Substitutions in a minibinder against a bacterial biotin carboxyl carrier protein

The surface this binder covers is a stretch of strands and loops on the biotin carboxyl carrier protein subunit of bacterial acetyl-CoA carboxylase. It offers methionines, isoleucines and a proline, along with serines and several glutamates. The 87-residue binder lays its second and fourth helices across it. All structures and binding outcomes here are computed, and none comes from an experiment.

Target sequence: MGNSVLLSEISGSIWKINCKVGDVVESGQEVLVIESMKMEIPVVSNVKGTVISIFVNEGEMVNEDQKLIEII

Starting binder: DAALLASLPTPEKQRRYRRESGRQMIRILRPLFRIYEGPDELFERLKREIEEQVAAGDLMKFLRFLEGFNRFVRRVIREGRARKAAQ

Predicted starting complex, target first:
Amino acid sequence: MGNSVLLSEISGSIWKINCKVGDVVESGQEVLVIESMKMEIPVVSNVKGTVISIFVNEGEMVNEDQKLIEII
Amino acid sequence: DAALLASLPTPEKQRRYRRESGRQMIRILRPLFRIYEGPDELFERLKREIEEQVAAGDLMKFLRFLEGFNRFVRRVIREGRARKAAQ
């Protein structure tokens, strides 16, 4: 498979999205921040690739294992 | 904190809150240690400390522990970002 879907490991709210569809991201690059327990927790890409989908919006509550970003 | 205490009037509700909070704390800590290559020994010690605080049965003590945990997590993130920026 040529795509990867980043899932949230925590529940919280989307504090900030640091990329947009069409961006090339590197492995380890911060792509968004989730606020949980009053902490701003970075989420990083585990692959290099192009962002093709962003499934969430800033301010949205997310659950564990919820899809965040798709990278191909 | 006063609104939180009012919403948790029973020992059982307070215990449930501590358990769920502890679970989330470990879920926050684990990926941070992976991302920033934190020592496995330190992670396991912190996990045990969280579990001990959950079990201790004192909500106010737990909330003070959580404040310290929050400061520690912010430090891990700040230092981790600094190390990656230097690479």

Each step makes one substitution in the incumbent, the best design so far, and is judged against it.

My read on arginine in place of Tyr36, in the binder's second helix, is a large predicted loss in affinity. The tyrosine only grazes the target's Glu30 and Pro42, yet the variant has no reliable placement on the target. Such light contacts do not explain the loss; the ring may help support the binder's own fold.

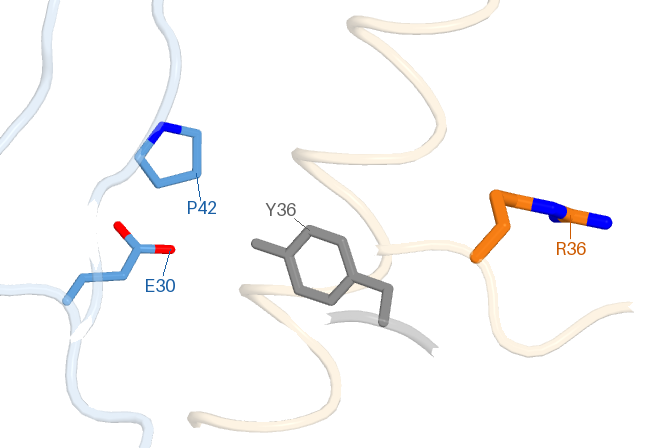
Arginine in place of Tyr36, overlaid on the earlier design's pose near Glu30 and Pro42, with the old side chain gray, the new one orange and target residues blue. The close-ups each come from a single predicted structure, whose polar contacts are dashed; a bond that most other predictions lack is treated as absent in the text.

Putting valine in place of Ile28, in the second helix, should make binding weaker. Isoleucine rests against the target's Ile10, Met37 and Ile41. Valine keeps both isoleucines but trades Met37 for Met39, and the binder's Leu66 also loses Met37. Being one carbon shorter, it probably fills this hydrophobic patch less well.

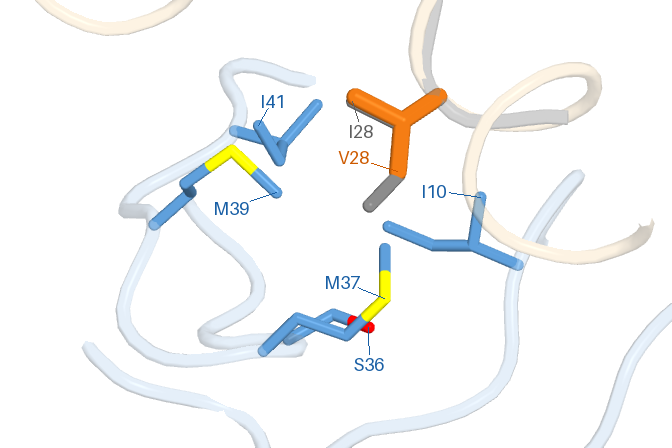
Valine in place of Ile28, with the target's Ile10, Met37, Met39 and Ile41.

Once alanine is introduced in place of Pro31, also in the second helix, the predicted interaction strengthens. Either residue lies against the target's Glu9, but the binder's Ile35 now reaches the target's Pro42, and its Lys84 gains a hydrogen bond to the backbone of the target's Gly28. Proline cannot donate a helical hydrogen bond, so removing it may let the helix settle better. The Ala31 design becomes the incumbent.

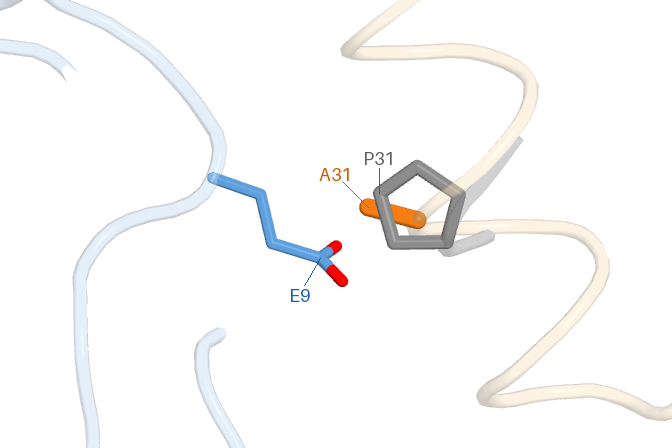
Alanine in place of Pro31, beside the target's Glu9.

Here phenylalanine in place of Gln24, in the second helix, is examined. Predicted binding is greatly diminished. Glutamine nestles against the target's Ile10 and Met37 and hydrogen-bonds to Ser36 and to both the side chain and backbone of Ser11. A phenyl ring can make none of these bonds, which may be why no convincing complex emerges.

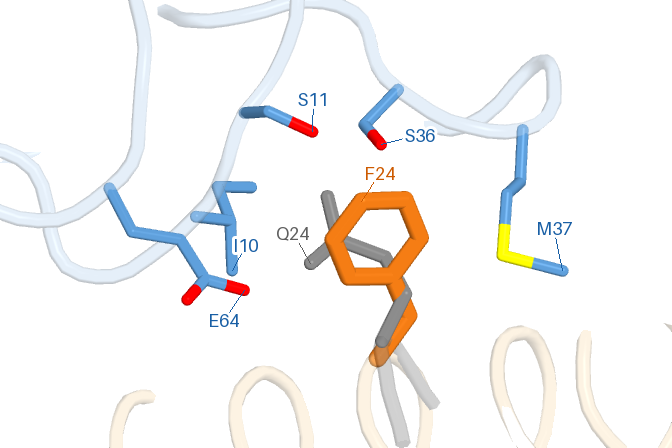
Phenylalanine in place of Gln24, with the target's Ile10, Ser11, Ser36 and Met37.

For arginine in place of Ile77, in the fourth helix, my read is probably a large loss in affinity. Isoleucine covers the target's Ile41 and Pro42, whereas arginine leaves them for salt bridges with Glu30 and Glu40. The binder's Arg81 loses its own bridge to Glu30, Arg74 its bond to the target's Lys38 backbone, and Ala31 its contact with Glu9. The new charge pairs seem a poor exchange for hydrophobic packing.

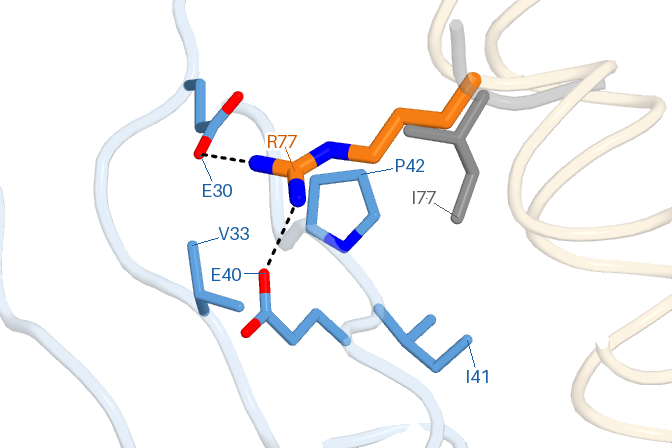
Arginine in place of Ile77, with the target's Glu30, Glu40, Ile41 and Pro42.

Adding tyrosine in place of Arg27, in the second helix, should weaken binding. Arginine lies along the target's Glu64, forms a salt bridge with it and hydrogen-bonds to the Glu9 backbone. Tyrosine only leans on Glu64, and the binder's Gln24 slips off the target's Ile10. This acidic spot appears to prefer a positive charge.

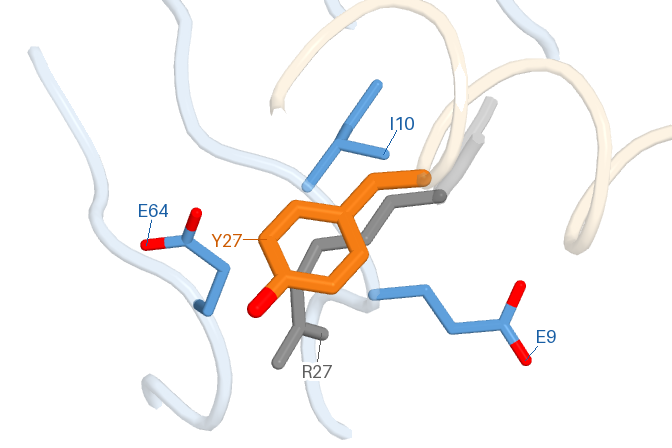
Tyrosine in place of Arg27, with the target's Glu9, Ile10 and Glu64.

With tryptophan in place of Ile28, the modelled interaction weakens sharply. In the incumbent, this second-helix isoleucine sits against the target's Ile10 and Ile41, while the variant finds no dependable binding position. The indole is probably too large. Taken with valine, this suggests a close fit that tolerates neither shrinking nor much added bulk.

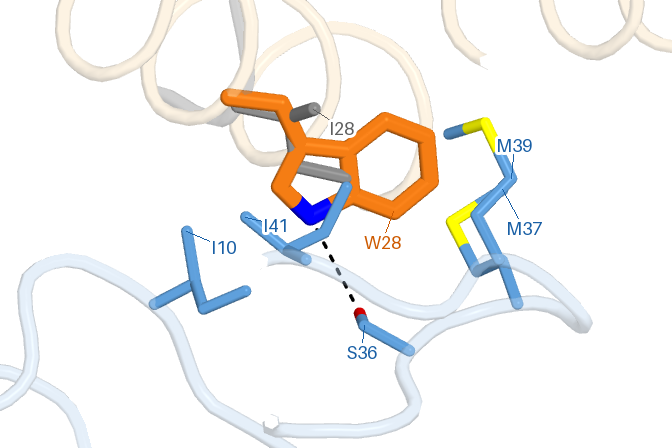
Tryptophan in place of Ile28, with the target's Ile10, Met37, Met39 and Ile41.

Next, tryptophan in place of Phe69, in the fourth helix, is examined, and computed binding is diminished by it. Both rings meet the target's Met39. The binder's Arg74 gains contact with that methionine, but its Ile77 loses the target's Ile41. The larger ring may nudge the helix and spoil packing farther along.

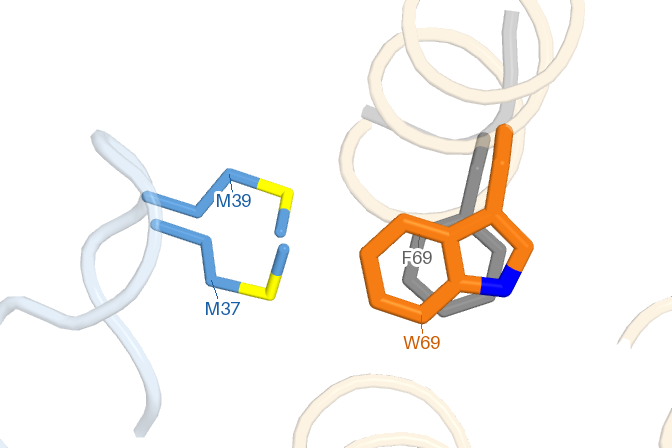
Tryptophan in place of Phe69, with the target's Met37 and Met39.

My read on glutamine in place of Ile77 is a steep drop in predicted affinity. Glutamine gives up the target's Ile41 and Pro42 for a hydrogen bond to the Glu40 backbone. The binder's Gln24 gains a bond to the target's Glu64 but loses Ile10, while Ala31 and Lys84 lose their partners, Glu9 and Gly28. Since a neutral amide also fares badly, lost hydrophobic contact is a likelier cause than charge.

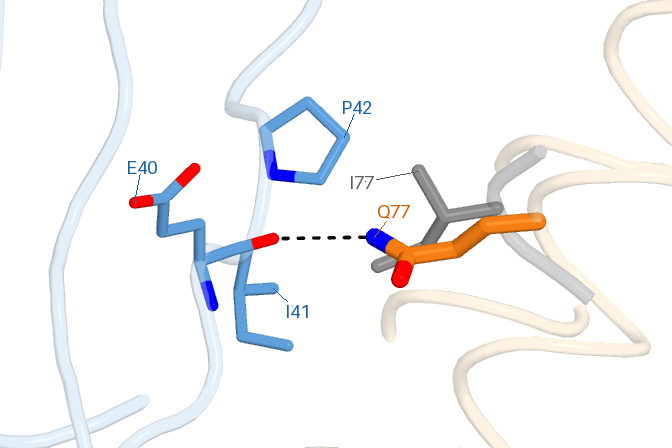
Glutamine in place of Ile77, with the target's Glu40, Ile41 and Pro42.

Placing arginine in place of Ser21, in the second helix, should make binding weaker. Both residues merely brush the target's Met37, but the binder's Gln24 loses the target's Ile10 and its Leu66 loses Met37. The long, charged side chain seems to unsettle its neighbors while contributing little itself.

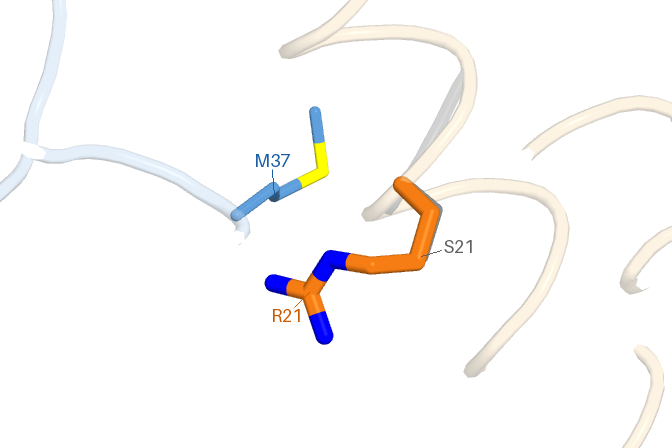
Arginine in place of Ser21, near the target's Met37.

Once histidine stands in place of Gln24, the predicted interaction weakens greatly. Histidine keeps the target's Met37 and a hydrogen bond to Ser11, but drops Ile10 and the bonds to Ser36 and the Ser11 backbone. The binder's Lys84 also releases the target's Gly28. Even a polar ring apparently cannot match the reach and bonding geometry of glutamine.

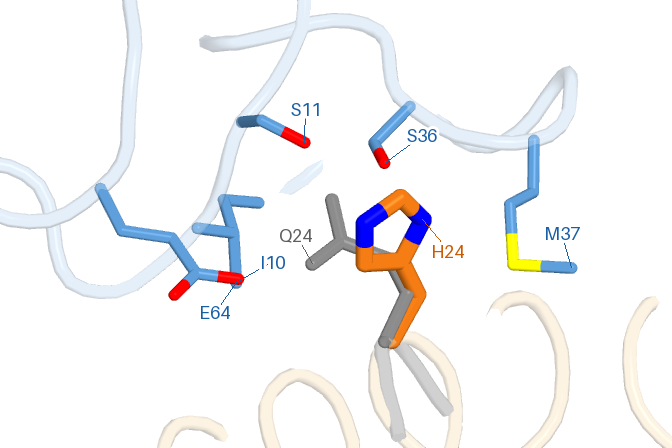
Histidine in place of Gln24, with the target's Ile10, Ser11, Ser36 and Met37.

Here the substitution is phenylalanine in place of Leu66, in the fourth helix. Modelled binding is diminished by it. Leucine touches the target's Met37, and phenylalanine reaches Met39 as well, but the binder's Gln24 comes away from the target's Ile10. Extra bulk around the methionines may cost the neighboring helix its fit.

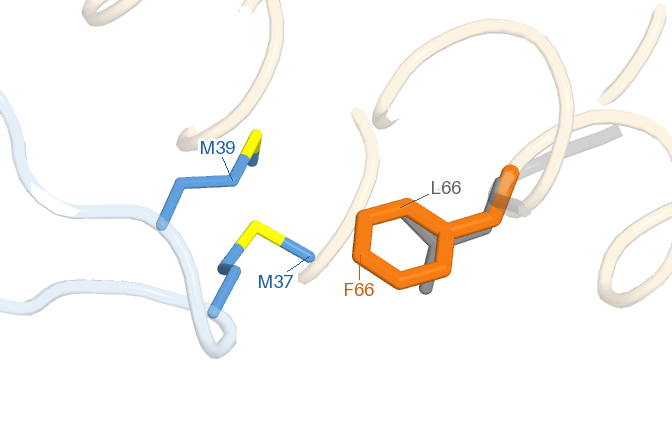
Phenylalanine in place of Leu66, with the target's Met37 and Met39.

On tyrosine in place of Arg34, in the second helix, my read is probably no real difference in affinity. The salt bridge to the target's Glu9 disappears, and tyrosine only skims Val44 and Asn46. That bridge may be worth little, as is common for charge pairs exposed to water. The incumbent keeps Arg34.

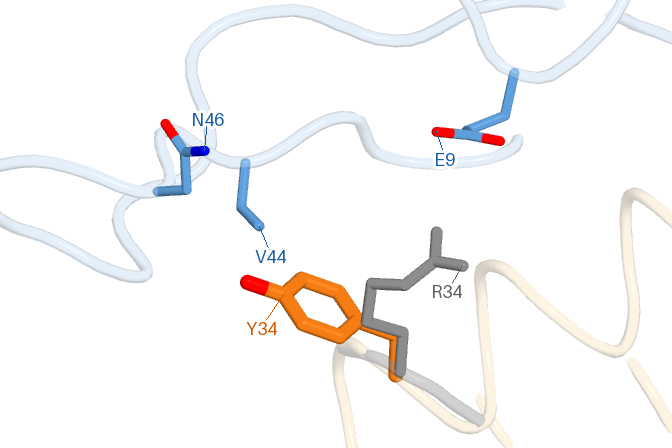
Tyrosine in place of Arg34, with the target's Glu9, Val44 and Asn46.

Adding threonine in place of Ile77 should make binding much weaker. Threonine holds the target's Pro42 but not Ile41, and the binder's Arg74 loses its bond to the target's Lys38 backbone. Although branched like isoleucine, it is shorter and more polar. All the replacements tried here lose Ile41, which points to a need for a full-sized nonpolar side chain.

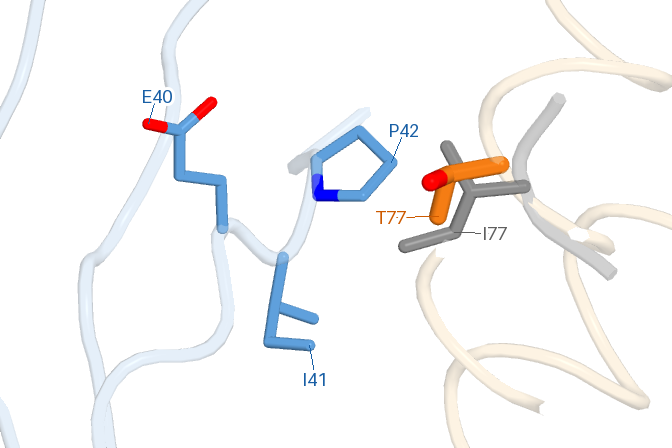
Threonine in place of Ile77, with the target's Glu40, Ile41 and Pro42.

When glutamine is introduced in place of Asn70, in the fourth helix, the computed interaction strengthens. Both amides hydrogen-bond to the backbone of the target's Met37 and lie against Met39, so the contacts do not explain the gain. Glutamine's extra reach or greater helix preference may help. Gln70 joins Ala31 in the incumbent.

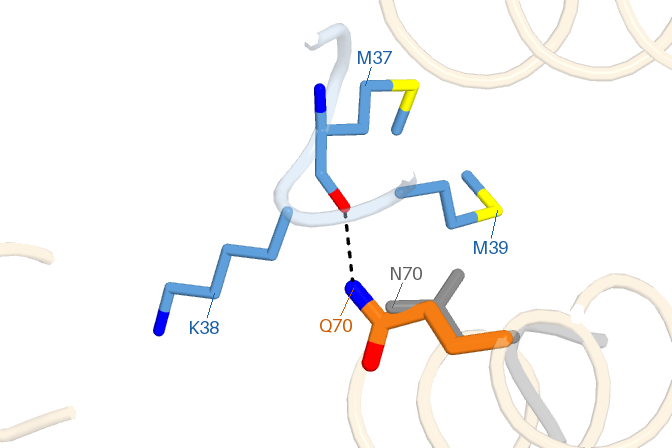
Glutamine in place of Asn70, with the target's Met37, Lys38 and Met39.

Here leucine in place of Ala31 is examined. Predicted binding is essentially unaffected. Leucine meets the target's Glu9 as alanine does, and the binder's Leu32 picks up the target's Pro42 without evident benefit. This fits the idea that the earlier gain at this position comes from removing proline, with size mattering little. Ala31 stays.

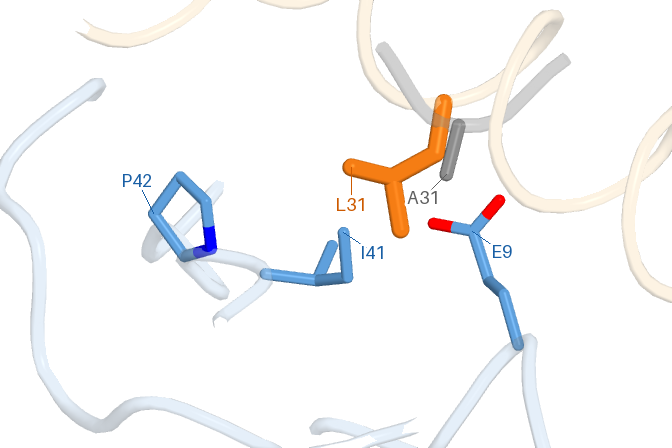
Leucine in place of Ala31, with the target's Glu9, Ile41 and Pro42.

My read on arginine in place of Ile35, in the second helix, is probably a large loss in affinity. Isoleucine lies over the target's Pro42 and Val44. Arginine keeps Val44 but swaps the packing against Pro42 for a hydrogen bond to its backbone. That bond seems unable to repay the cost of putting a charge on a nonpolar patch.

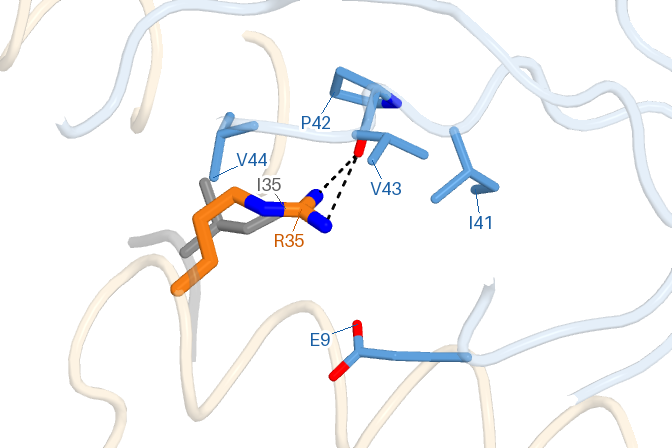
Arginine in place of Ile35, with the target's Pro42 and Val44.

The best design overall carries alanine in place of Pro31 and glutamine in place of Asn70. It is predicted to bind far better than the starting binder, and its interface is modelled with confidence.

Final binder: DAALLASLPTPEKQRRYRRESGRQMIRILRALFRIYEGPDELFERLKREIEEQVAAGDLMKFLRFLEGFQRFVRRVIREGRARKAAQ

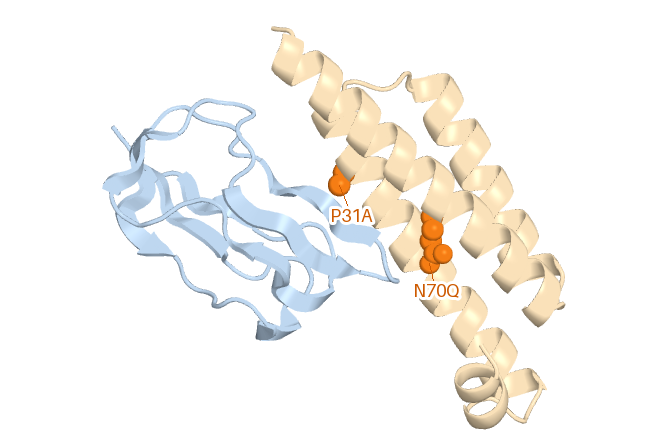
The final complex, with the target pale blue, the binder pale orange and the side chains that differ from the start as orange spheres.

The predictions favor a binder with closely fitted aliphatic side chains: Ile28 against the target's Ile10 and Ile41, Ile77 against Ile41 and Pro42, and Ile35 against Pro42 and Val44. Around the target's Met37 and Met39, they prefer the binder's Leu66 and Phe69 to larger aromatic replacements.

Among polar positions, they favor glutamine at binder position 24, bonding to the target's Ser11, and at 70, bonding to the Met37 backbone. Arginine at 27 suits the target's Glu64, while the salt bridge from position 34 appears dispensable. Position 31 does well with a helix-forming residue, either alanine or leucine.

The choices to avoid, on these predictions, are proline at binder position 31, rings at 24, valine or tryptophan at 28, polar or charged residues at 77, and arginine at 21, 35 or 36. A new salt bridge or hydrogen bond is unlikely to pay on this surface if it displaces hydrophobic packing.